# Nanobody designs against a gammaproteobacterial methyltransferase domain

The target was a methyltransferase domain-containing protein from Gammaproteobacteria, and the sequence used may represent just one of its domains. The binder was a 113-residue nanobody (VHH), numbered sequentially rather than by an antibody scheme.

Target sequence: MPASKANEIRTRGITILQKSHPDIRRLRREAHIPSIHGNKVWNSSFVVMDYLKRHRPPEGSRHMDIGCGWGVLAVYSAKRLGLDVTAVDADPDVFPYLDLHAERNGVTITTRRARFERLTRKQMQGVHTITGADVCFWDELTPVLFKLIRRALSAGVQQIIIADPGRAPFYALAEQCIERFDARLEERRTSKPRPASADLLIIEPPR

Starting nanobody: QVQLVESGGGLVQPGRSLRLSCAASGYLSSFDVVAWYRQAPGKQRELVASIFPRKYTRYADSVKGRFTISRDNGKNTVYLQMNSLKPEDTAVYYCNVKGKDYWGQGTQVTVSS

This is the structural model for those sequences.
């Protein structure tokens, strides 16, 4: 580690293209500029990848990654965990970046444009695992994500992981989920590509 | 197995301060969310303050600006600093790990003129 090249990160068996990569720069020139989720820091995603490696969903099971951004977590889940991944984001301008990463990593990922409040219980039926990295960044998202989690659990989702660097709206969400859904909160660390940490809100209902 | 023991309650005049302690016997994970609750006579127990990993805190509206929750992991203890006490703060105060069900006897706080 350092990245295999200055414009790429190779870690956990996947390749991630950085902002300086020619293909990323081309997408930006084509006016594919994400509104909320276009950042280049994936520490929360790396922490979720490490957690899922140790707490693997059944191979081939359905996985929904909400607030997917450039698809780094979705690509890992498809490539390294063998999951059937749907990547969800409200901003369609992220999807060209996700598609590029899926292509570079040799995986197929279903994309879906949706806001969190529009993801229905029916759409989550049959989903085993839901992940969301860096998705609870404004106060208004706390109740939206709480309601989404409630719908997901009622749809039979077995594993929900929301990751965050420790922002106030996330802790407000975590408090409610611990109280209502027997969730737990864990700080997890990772060493690659650089040392980092994130907090994981984890909901794994008893079977 | 963790037991939490509350202390520091007493009788004080309005406007004064008290500091409550919640001492854990046994290991208390730095990832556990610890909260103070209170129960006044004839009322339901209510959440007063919570402390999260990375020392993030949340407060009930009725105590914001007056109460401060803090944690000393080295002493395995959580504190509630209560300033500008009012008669309506009179209650038995409990601490607990959120999502767990091991309530102790609590500590009485009485604010009376």
């Amino acid at each position: 580690m350092p990245a295999s090249k200055a414009n790429e990160i190779r870690t956990r068996g996947i390749t991630i293209l950085q902002k300086s990569h020619p293909d990323i720069r081309r997408l930006r020139r084509e006016a594919h500029i994400p509104s909320i989720h276009g950042n280049k820091v994936w520490n929360s995603s790396f922490v979720v990848m490490d957690y899922l490696k140790r707490h693997r969903p059944p191979e081939g099971s359905r996985h929904m990654d909400i607030g997917c951004g450039w698809g780094v977590l979705a690509v890992y889940s498809a490539k390294r965990l063998g999951l059937d991944v749907t990547a969800v984001d409200a901003d369609p301008d992220v999807f060209p970046y996700l598609d590029l990463h899926a292509e570079r990593n040799g995986v197929t990922i279903t994309t879906r444009r949706a806001r969190f409040e529009r993801l229905t219980r029916k759409q989550m039926q049959g989903v085993h695992t839901i992940t969301g990295a860096d998705v609870c960044f404004w106060d208004e998202l706390t109740p939206v994500l709480f309601k989404l989690i409630r719908r997901a659990l009622s749809a039979g989702v077995q594993q929900i992981i929301i990751a965050d660097p420790g922002r106030a709206p996330f802790y407000a969400l975590a408090e409610q989920c611990i109280e209502r859904f027997d969730a737990r909160l864990e700080e997890r660390r990772t060493s690659k590509p650089r040392p980092a940490s994130a907090d994981l809100l984890i909901i794994e209902p008893p079977r | 197995q963790v037991q939490l023991v509350e202390s520091g309650g007493g009788l004080v005049q309005p406007g004064r301060s008290l500091r409550l302690s919640c001492a854990a016997s046994g290991y208390l994970s730095s990832f556990d969310v610890v909260a103070w609750y209170r129960q006044a006579p004839g009322k339901q127990r209510e959440l007063v303050a919570s402390i999260f990993p990375r020392k993030y805190t949340r407060y009930a509206d009725s105590v914001k600006g007056r109460f401060t929750i803090s944690r000393d992991n080295g002493k395995n203890t959580v504190y509630l600093q209560m300033n500008s006490l009012k008669p309506e703060d009179t209650a038995v105060y409990y601490c607990n790990v959120k999502g767990k069900d091991y309530w102790g006897q609590g500590t009485q706080v009485t604010v009376s003129s």

The site on the target combined a helical face (Ala168, Tyr171, Ala172, Glu175, Ile178, Glu179) with neighbouring strand residues (Leu185, Glu186, Glu187, Asp199), setting acidic side chains among nonpolar and aromatic ones. The starting nanobody met it mostly through CDR2, along with Phe31 in CDR1 and Lys98 in CDR3.

All structures and binding effects described here were computed, and only experiments could confirm them. Each design was made from the best one so far, called the template, and compared with it.

## 1. F31Y + R58E

F31Y + R58E scored below the starting template. The binder's Phe31 had rested against target Glu186 and Glu187, while Arg58 had touched Ala172 and formed a salt bridge with Glu175. The mutant could not be placed reliably. A carboxylate at 58 would be expected to repel Glu175, although that effect could not be separated from the added hydroxyl at 31.

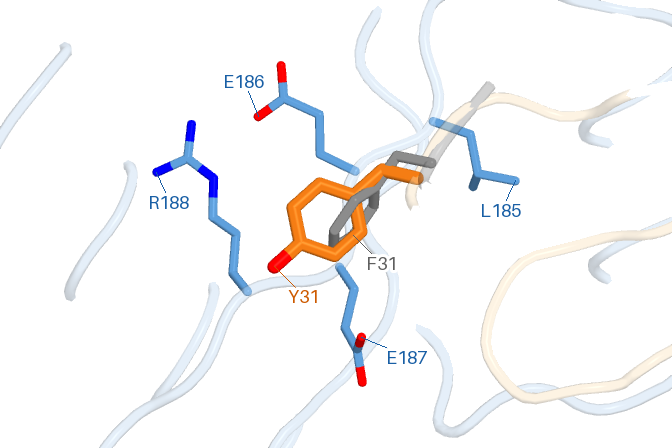
F31Y beside target Leu185 to Arg188, with the old side chain gray, the new one orange and target residues blue. The close-ups each come from a single predicted structure, whose polar contacts are dashed; only those that persist from model to model count as bonds in the text.

## 2. F52T + R54N + R58G

F52T + R54N + R58G was predicted to impair binding. In CDR2, Phe52 had lain against target Tyr171 and Glu175, and Arg54 had paired with Glu187 and Asp199 while hydrogen bonding to Ser197. No dependable complex emerged. Removing both arginines from an acidic site plausibly hurt, but the loss of the aromatic ring may also have contributed.

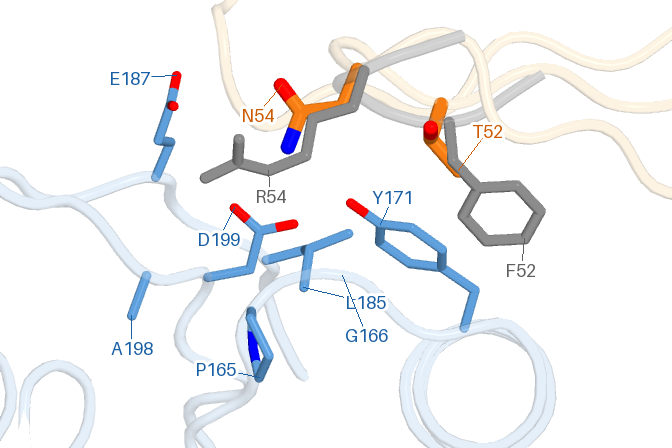
R54N and F52T overlaid on the template's pose, near target Tyr171, Leu185, Glu187 and Asp199.

## 3. S50Y

S50Y was inferior by the score. The binder's Ser50, in CDR2, had hydrogen bonded to target Glu175, and with tyrosine there the binding orientation became uncertain. Tyrosine also carries a hydroxyl, but on a long, rigid ring that probably did not fit so close to the helix.

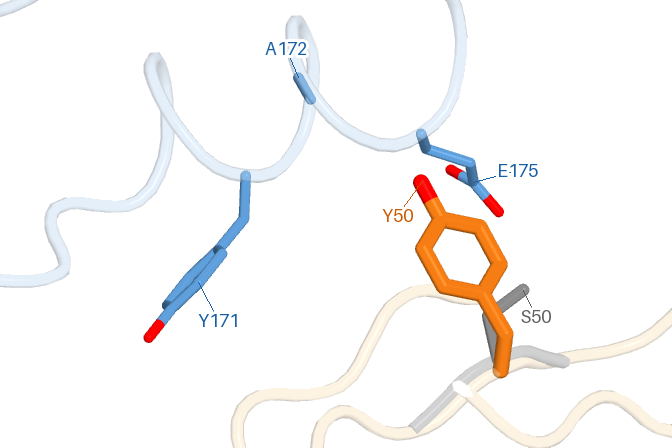
S50Y overlaid on the template's pose, with target Tyr171, Ala172 and Glu175.

## 4. P53N

P53N was less likely to bind, by the model. Pro53 of CDR2 had contacted target Leu185, and its backbone had hydrogen bonded to Tyr171. The mutant yielded no trustworthy arrangement. Asparagine is more polar and more flexible than proline, so it may have weakened the nonpolar contact or loosened the loop.

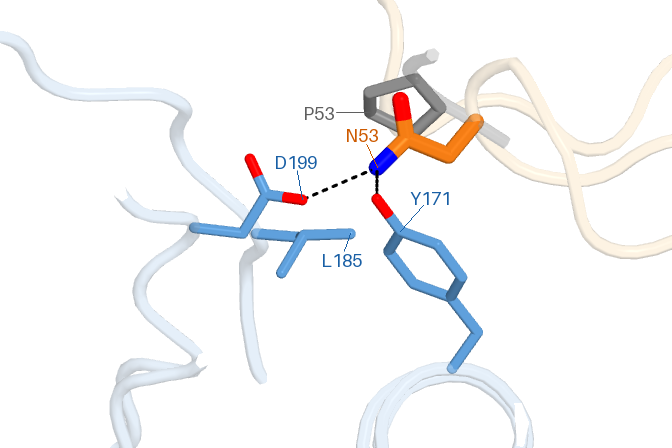
P53N near target Tyr171, Leu185 and Asp199.

## 5. F52Y + G99I

F52Y + G99I scored below the template. The first mutation added a hydroxyl to the ring lying against target Tyr171 and Glu175. The second put a branched side chain in CDR3, where Gly99 had only grazed Ile178. Either addition could have crowded the interface, but the predicted complex was too uncertain to say.

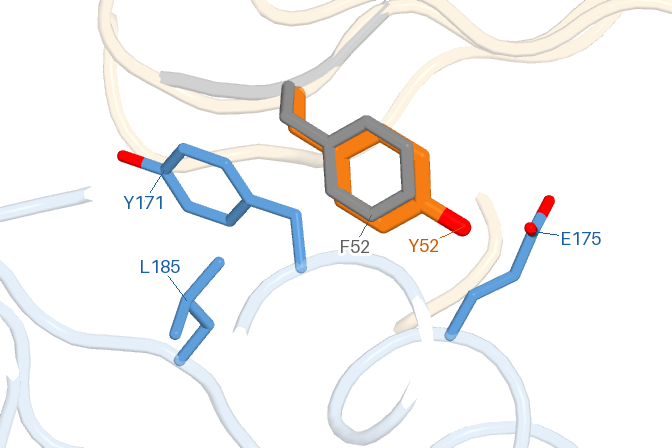
F52Y overlaid on the template's pose, with target Tyr171, Glu175 and Leu185.

## 6. S50H + F52L + R54I

S50H + F52L + R54I was predicted to impair binding. It replaced the CDR2 serine bonded to target Glu175, the ring against Tyr171 and the charge paired with Glu187 and Asp199, leaving no reliable binding mode. Histidine may have been too large, as suspected for tyrosine at 50, and isoleucine could not form salt bridges. Their separate effects remained unknown.

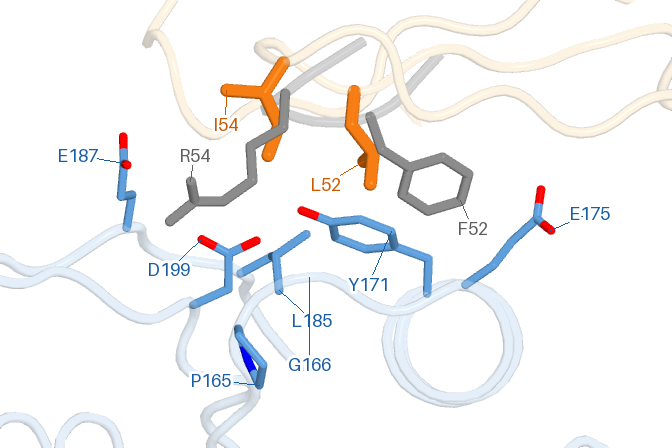
R54I and F52L overlaid on the template's pose, near target Tyr171, Glu175, Glu187 and Asp199.

## 7. F31S

F31S was superior by the score and became the template. Where phenylalanine had leaned on target Glu186 and Glu187, serine kept the Glu186 contact and hydrogen bonded to the backbone of Glu187. A small polar group apparently suited this strand better than a rigid ring. The gain came even though the binder's Lys98 lost contact with target Ile178.

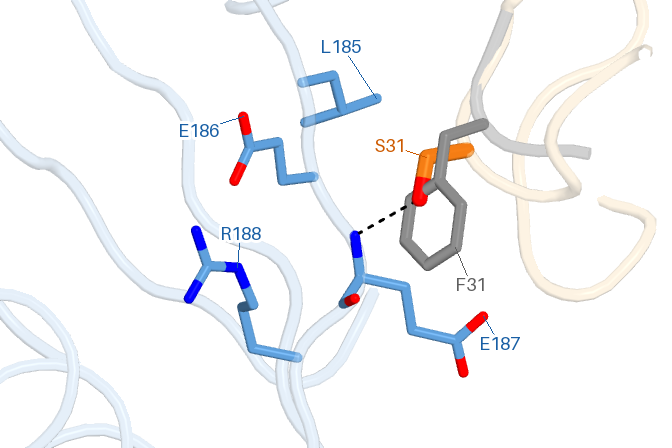
F31S beside target Leu185, Glu186, Glu187 and Arg188.

## 8. Y56W

Y56W scored below the Ser31 template. In CDR2, tryptophan lay against target Ala168 and Tyr171 just as tyrosine had. The larger ring found no new partner in this arrangement, and the contacts did not explain the decline.

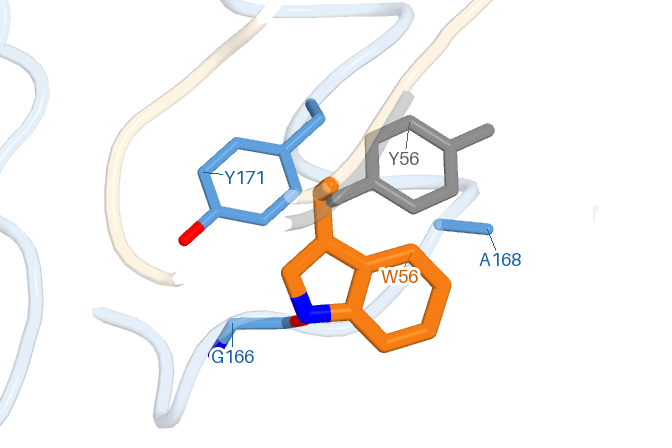
Y56W near target Gly166, Ala168 and Tyr171.

## 9. F52V

F52V was predicted to impair binding severely. The binder's Phe52 had covered target Tyr171 and Glu175, and with valine the nanobody no longer had a well-defined placement. This single mutation suggested that the current template depended on the ring, whose surface a short side chain could not replace.

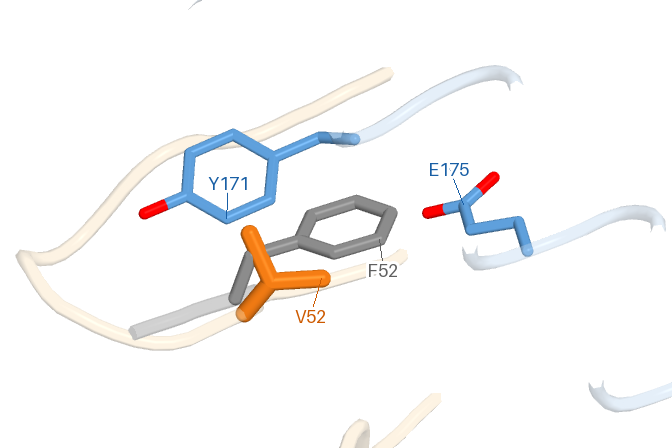
F52V with target Tyr171 and Glu175.

## 10. S50G + K98L

S50G + K98L was more likely to bind, by the model, and was carried forward. Gly50 lost the hydrogen bond to target Glu175 and made no lasting contact. In CDR3, Leu98 gave up lysine's salt bridges with Glu175 and Glu179, but still lay against both and regained Ile178. Nonpolar contact along the helix may have been worth more than exposed ion pairs, though neither mutation was tested alone.

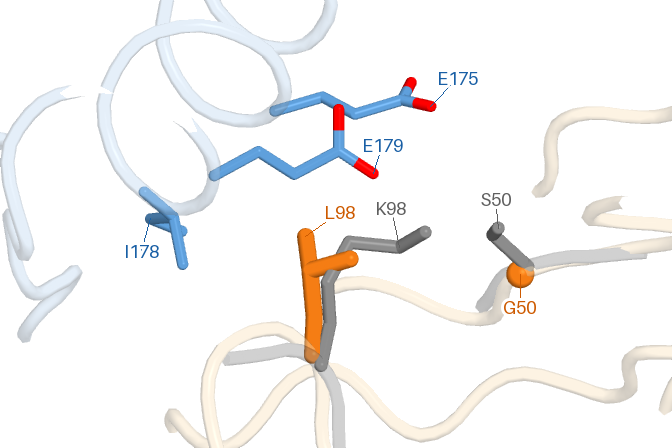
K98L and S50G with target Glu175, Ile178 and Glu179.

## 11. R54N + G99A

R54N + G99A scored far below the template. The binder's Arg54 had formed salt bridges with target Glu187 and Asp199, plus hydrogen bonds to Ser197 and the Pro165 backbone, whereas Gly99 had only brushed Ile178. No credible complex was obtained. Short, neutral asparagine probably could not sustain that network, but a need for glycine at 99 was also possible.

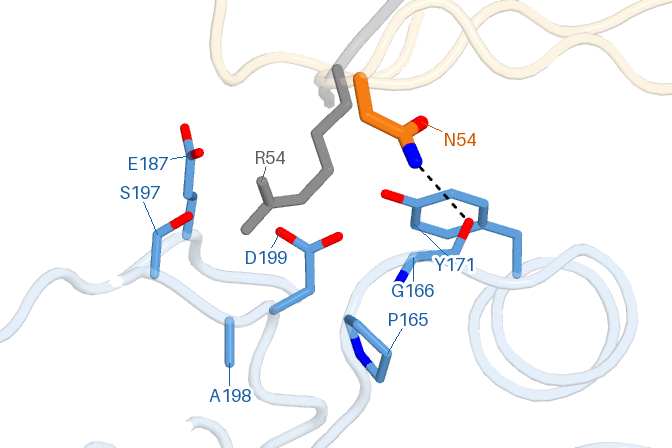
R54N near target Pro165, Glu187, Ser197 and Asp199.

## 12. S31M + G50S + F52V

S31M + G50S + F52V was predicted to improve binding and became the template. Met31 traded serine's hydrogen bond to the target backbone for contact across Leu185, Glu186, Glu187 and Asp199. Ser50 restored the hydrogen bond to Glu175, while Val52 left Tyr171 and Glu175 and only skimmed Leu185.

The nanobody also shifted on the target. Its Val33 reached Glu175, and Lys55 formed salt bridges with Glu187 and Asp199. Pro53 lost its hold on Tyr171 and Leu185, and Arg54 lost its bond to the Pro165 backbone. This rearrangement may explain why valine, so costly in design 9, was now accommodated. No single mutation could be credited.

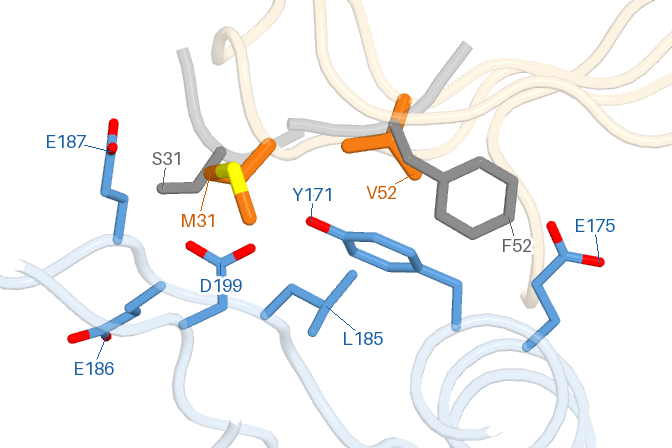
S31M and F52V with target Tyr171, Glu175, Leu185 to Glu187 and Asp199.

## 13. M31S

M31S scored about level with the template, which kept methionine. Serine gave up the broad strand contact and again hydrogen bonded to the backbone of target Glu187. Meanwhile, the binder's Val52 settled against Leu185, and Tyr56 reached Ala172 and Glu175. These gains may have offset the loss, and methionine did not appear necessary to preserve the advance of design 12.

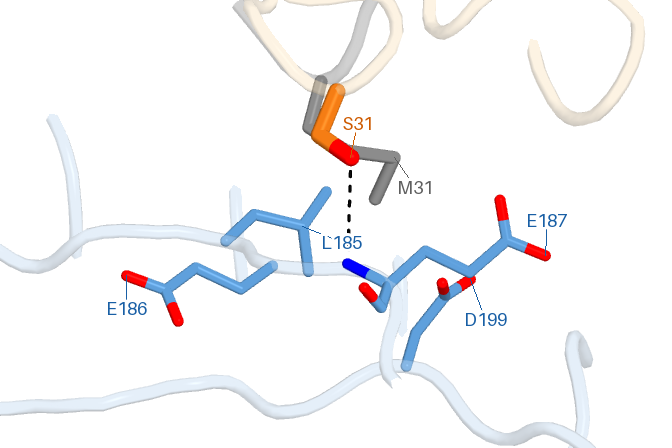
M31S with target Leu185, Glu186, Glu187 and Asp199.

## 14. Y56R + R58G + L98F

Y56R + R58G + L98F was much inferior by the score. It removed the CDR2 ring against target Ala168 and Tyr171, deleted the Arg58 salt bridge to Glu175, and enlarged the CDR3 residue lying on Glu175, Ile178 and Glu179. The model could not settle on a complex. All three mutations altered contacts with the same helix, and any could have been responsible.

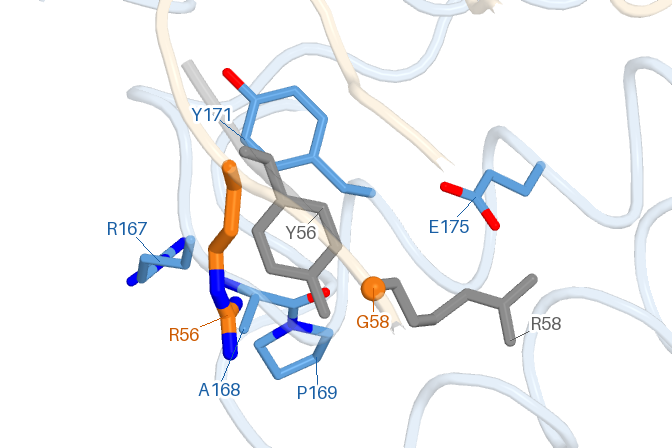
Y56R and R58G overlaid on the template's pose, near target Ala168, Tyr171 and Glu175.

## 15. Y56W

Y56W scored above the template and was retained. The binder's Trp56 kept tyrosine's contacts with target Ala168 and Tyr171, extended over Ala172 and Glu175, and hydrogen bonded to Glu175, presumably through its indole NH. The same mutation had reached no new residues in design 8. The intervening shift probably positioned the larger ring to use more of the helix.

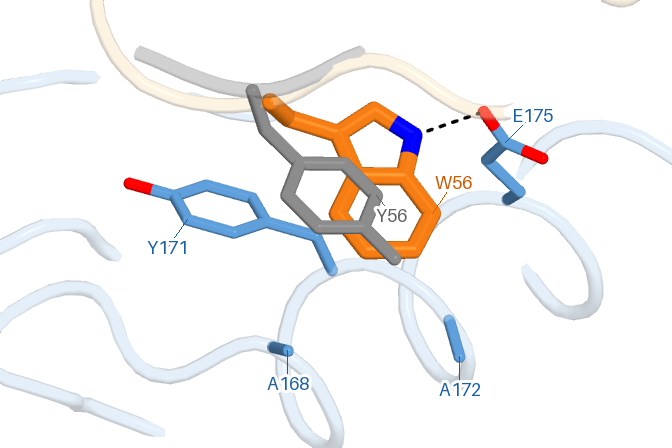
Y56W with target Ala168, Tyr171, Ala172 and Glu175.

## 16. S50T + K55R

S50T + K55R left predicted binding essentially unchanged, so the template stood. Thr50 kept the hydrogen bond to target Glu175 and added some packing against it. Arg55 preserved lysine's contact with Tyr171 and salt bridges with Glu187 and Asp199, and added a hydrogen bond to Tyr171. The binder's Val52 also gained contact with Tyr171 and Leu185. These conservative mutations were tolerated together, but the extra contacts brought no clear benefit.

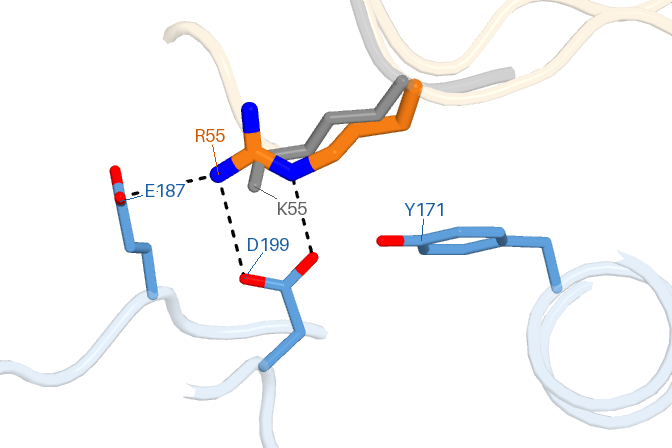
K55R with target Tyr171, Glu187 and Asp199.

## What the predictions favored at this site

Design 15 was the best overall. It carried F31M + F52V + Y56W + K98L relative to the start, scored far above it, and had a confidently modelled interface.

Final nanobody: QVQLVESGGGLVQPGRSLRLSCAASGYLSSMDVVAWYRQAPGKQRELVASIVPRKWTRYADSVKGRFTISRDNGKNTVYLQMNSLKPEDTAVYYCNVLGKDYWGQGTQVTVSS

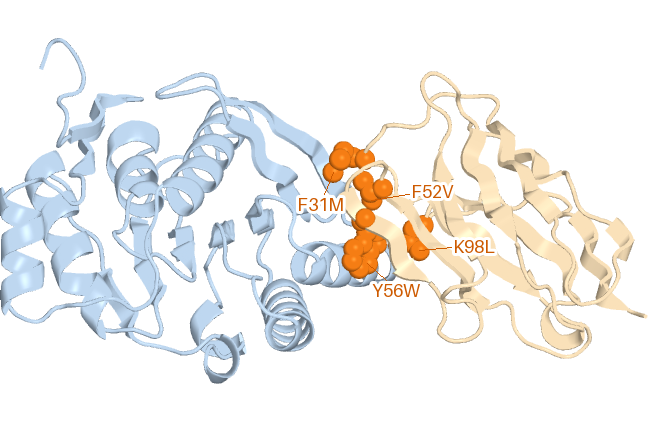
The final complex, with the target pale blue, the binder pale orange and side chains that differ from the start as orange spheres.

The predictions favored a binder built around target Glu175, which received hydrogen bonds from Ser50 and Trp56, a salt bridge from Arg58, and packing from Val33 and Leu98. Along the rest of the helix, they favored a broad aromatic at binder position 56 over Ala168, Tyr171 and Ala172, and leucine at 98 against Ile178 and Glu179. Position 50 suited small residues, with glycine, serine and threonine all appearing in well-scoring designs.

On the strands, the modelled complexes paired target Glu187 and Asp199 with a long, positive side chain. Arg54 supplied it at first, but in the final interface that role belonged to Lys55, where arginine also appeared acceptable. At binder position 31, flexible methionine and small, hydrogen-bonding serine served about equally well.

The results argued against rings at 50 and against replacing Pro53 with asparagine in the original arrangement. Removing Arg54, Arg58 or Gly99 also warranted caution, although those losses were only seen alongside other mutations. Above all, the preferences at 52 and 56 depended on context: valine and tryptophan each scored worse on an earlier template, yet both belonged to the best design once the nanobody had shifted.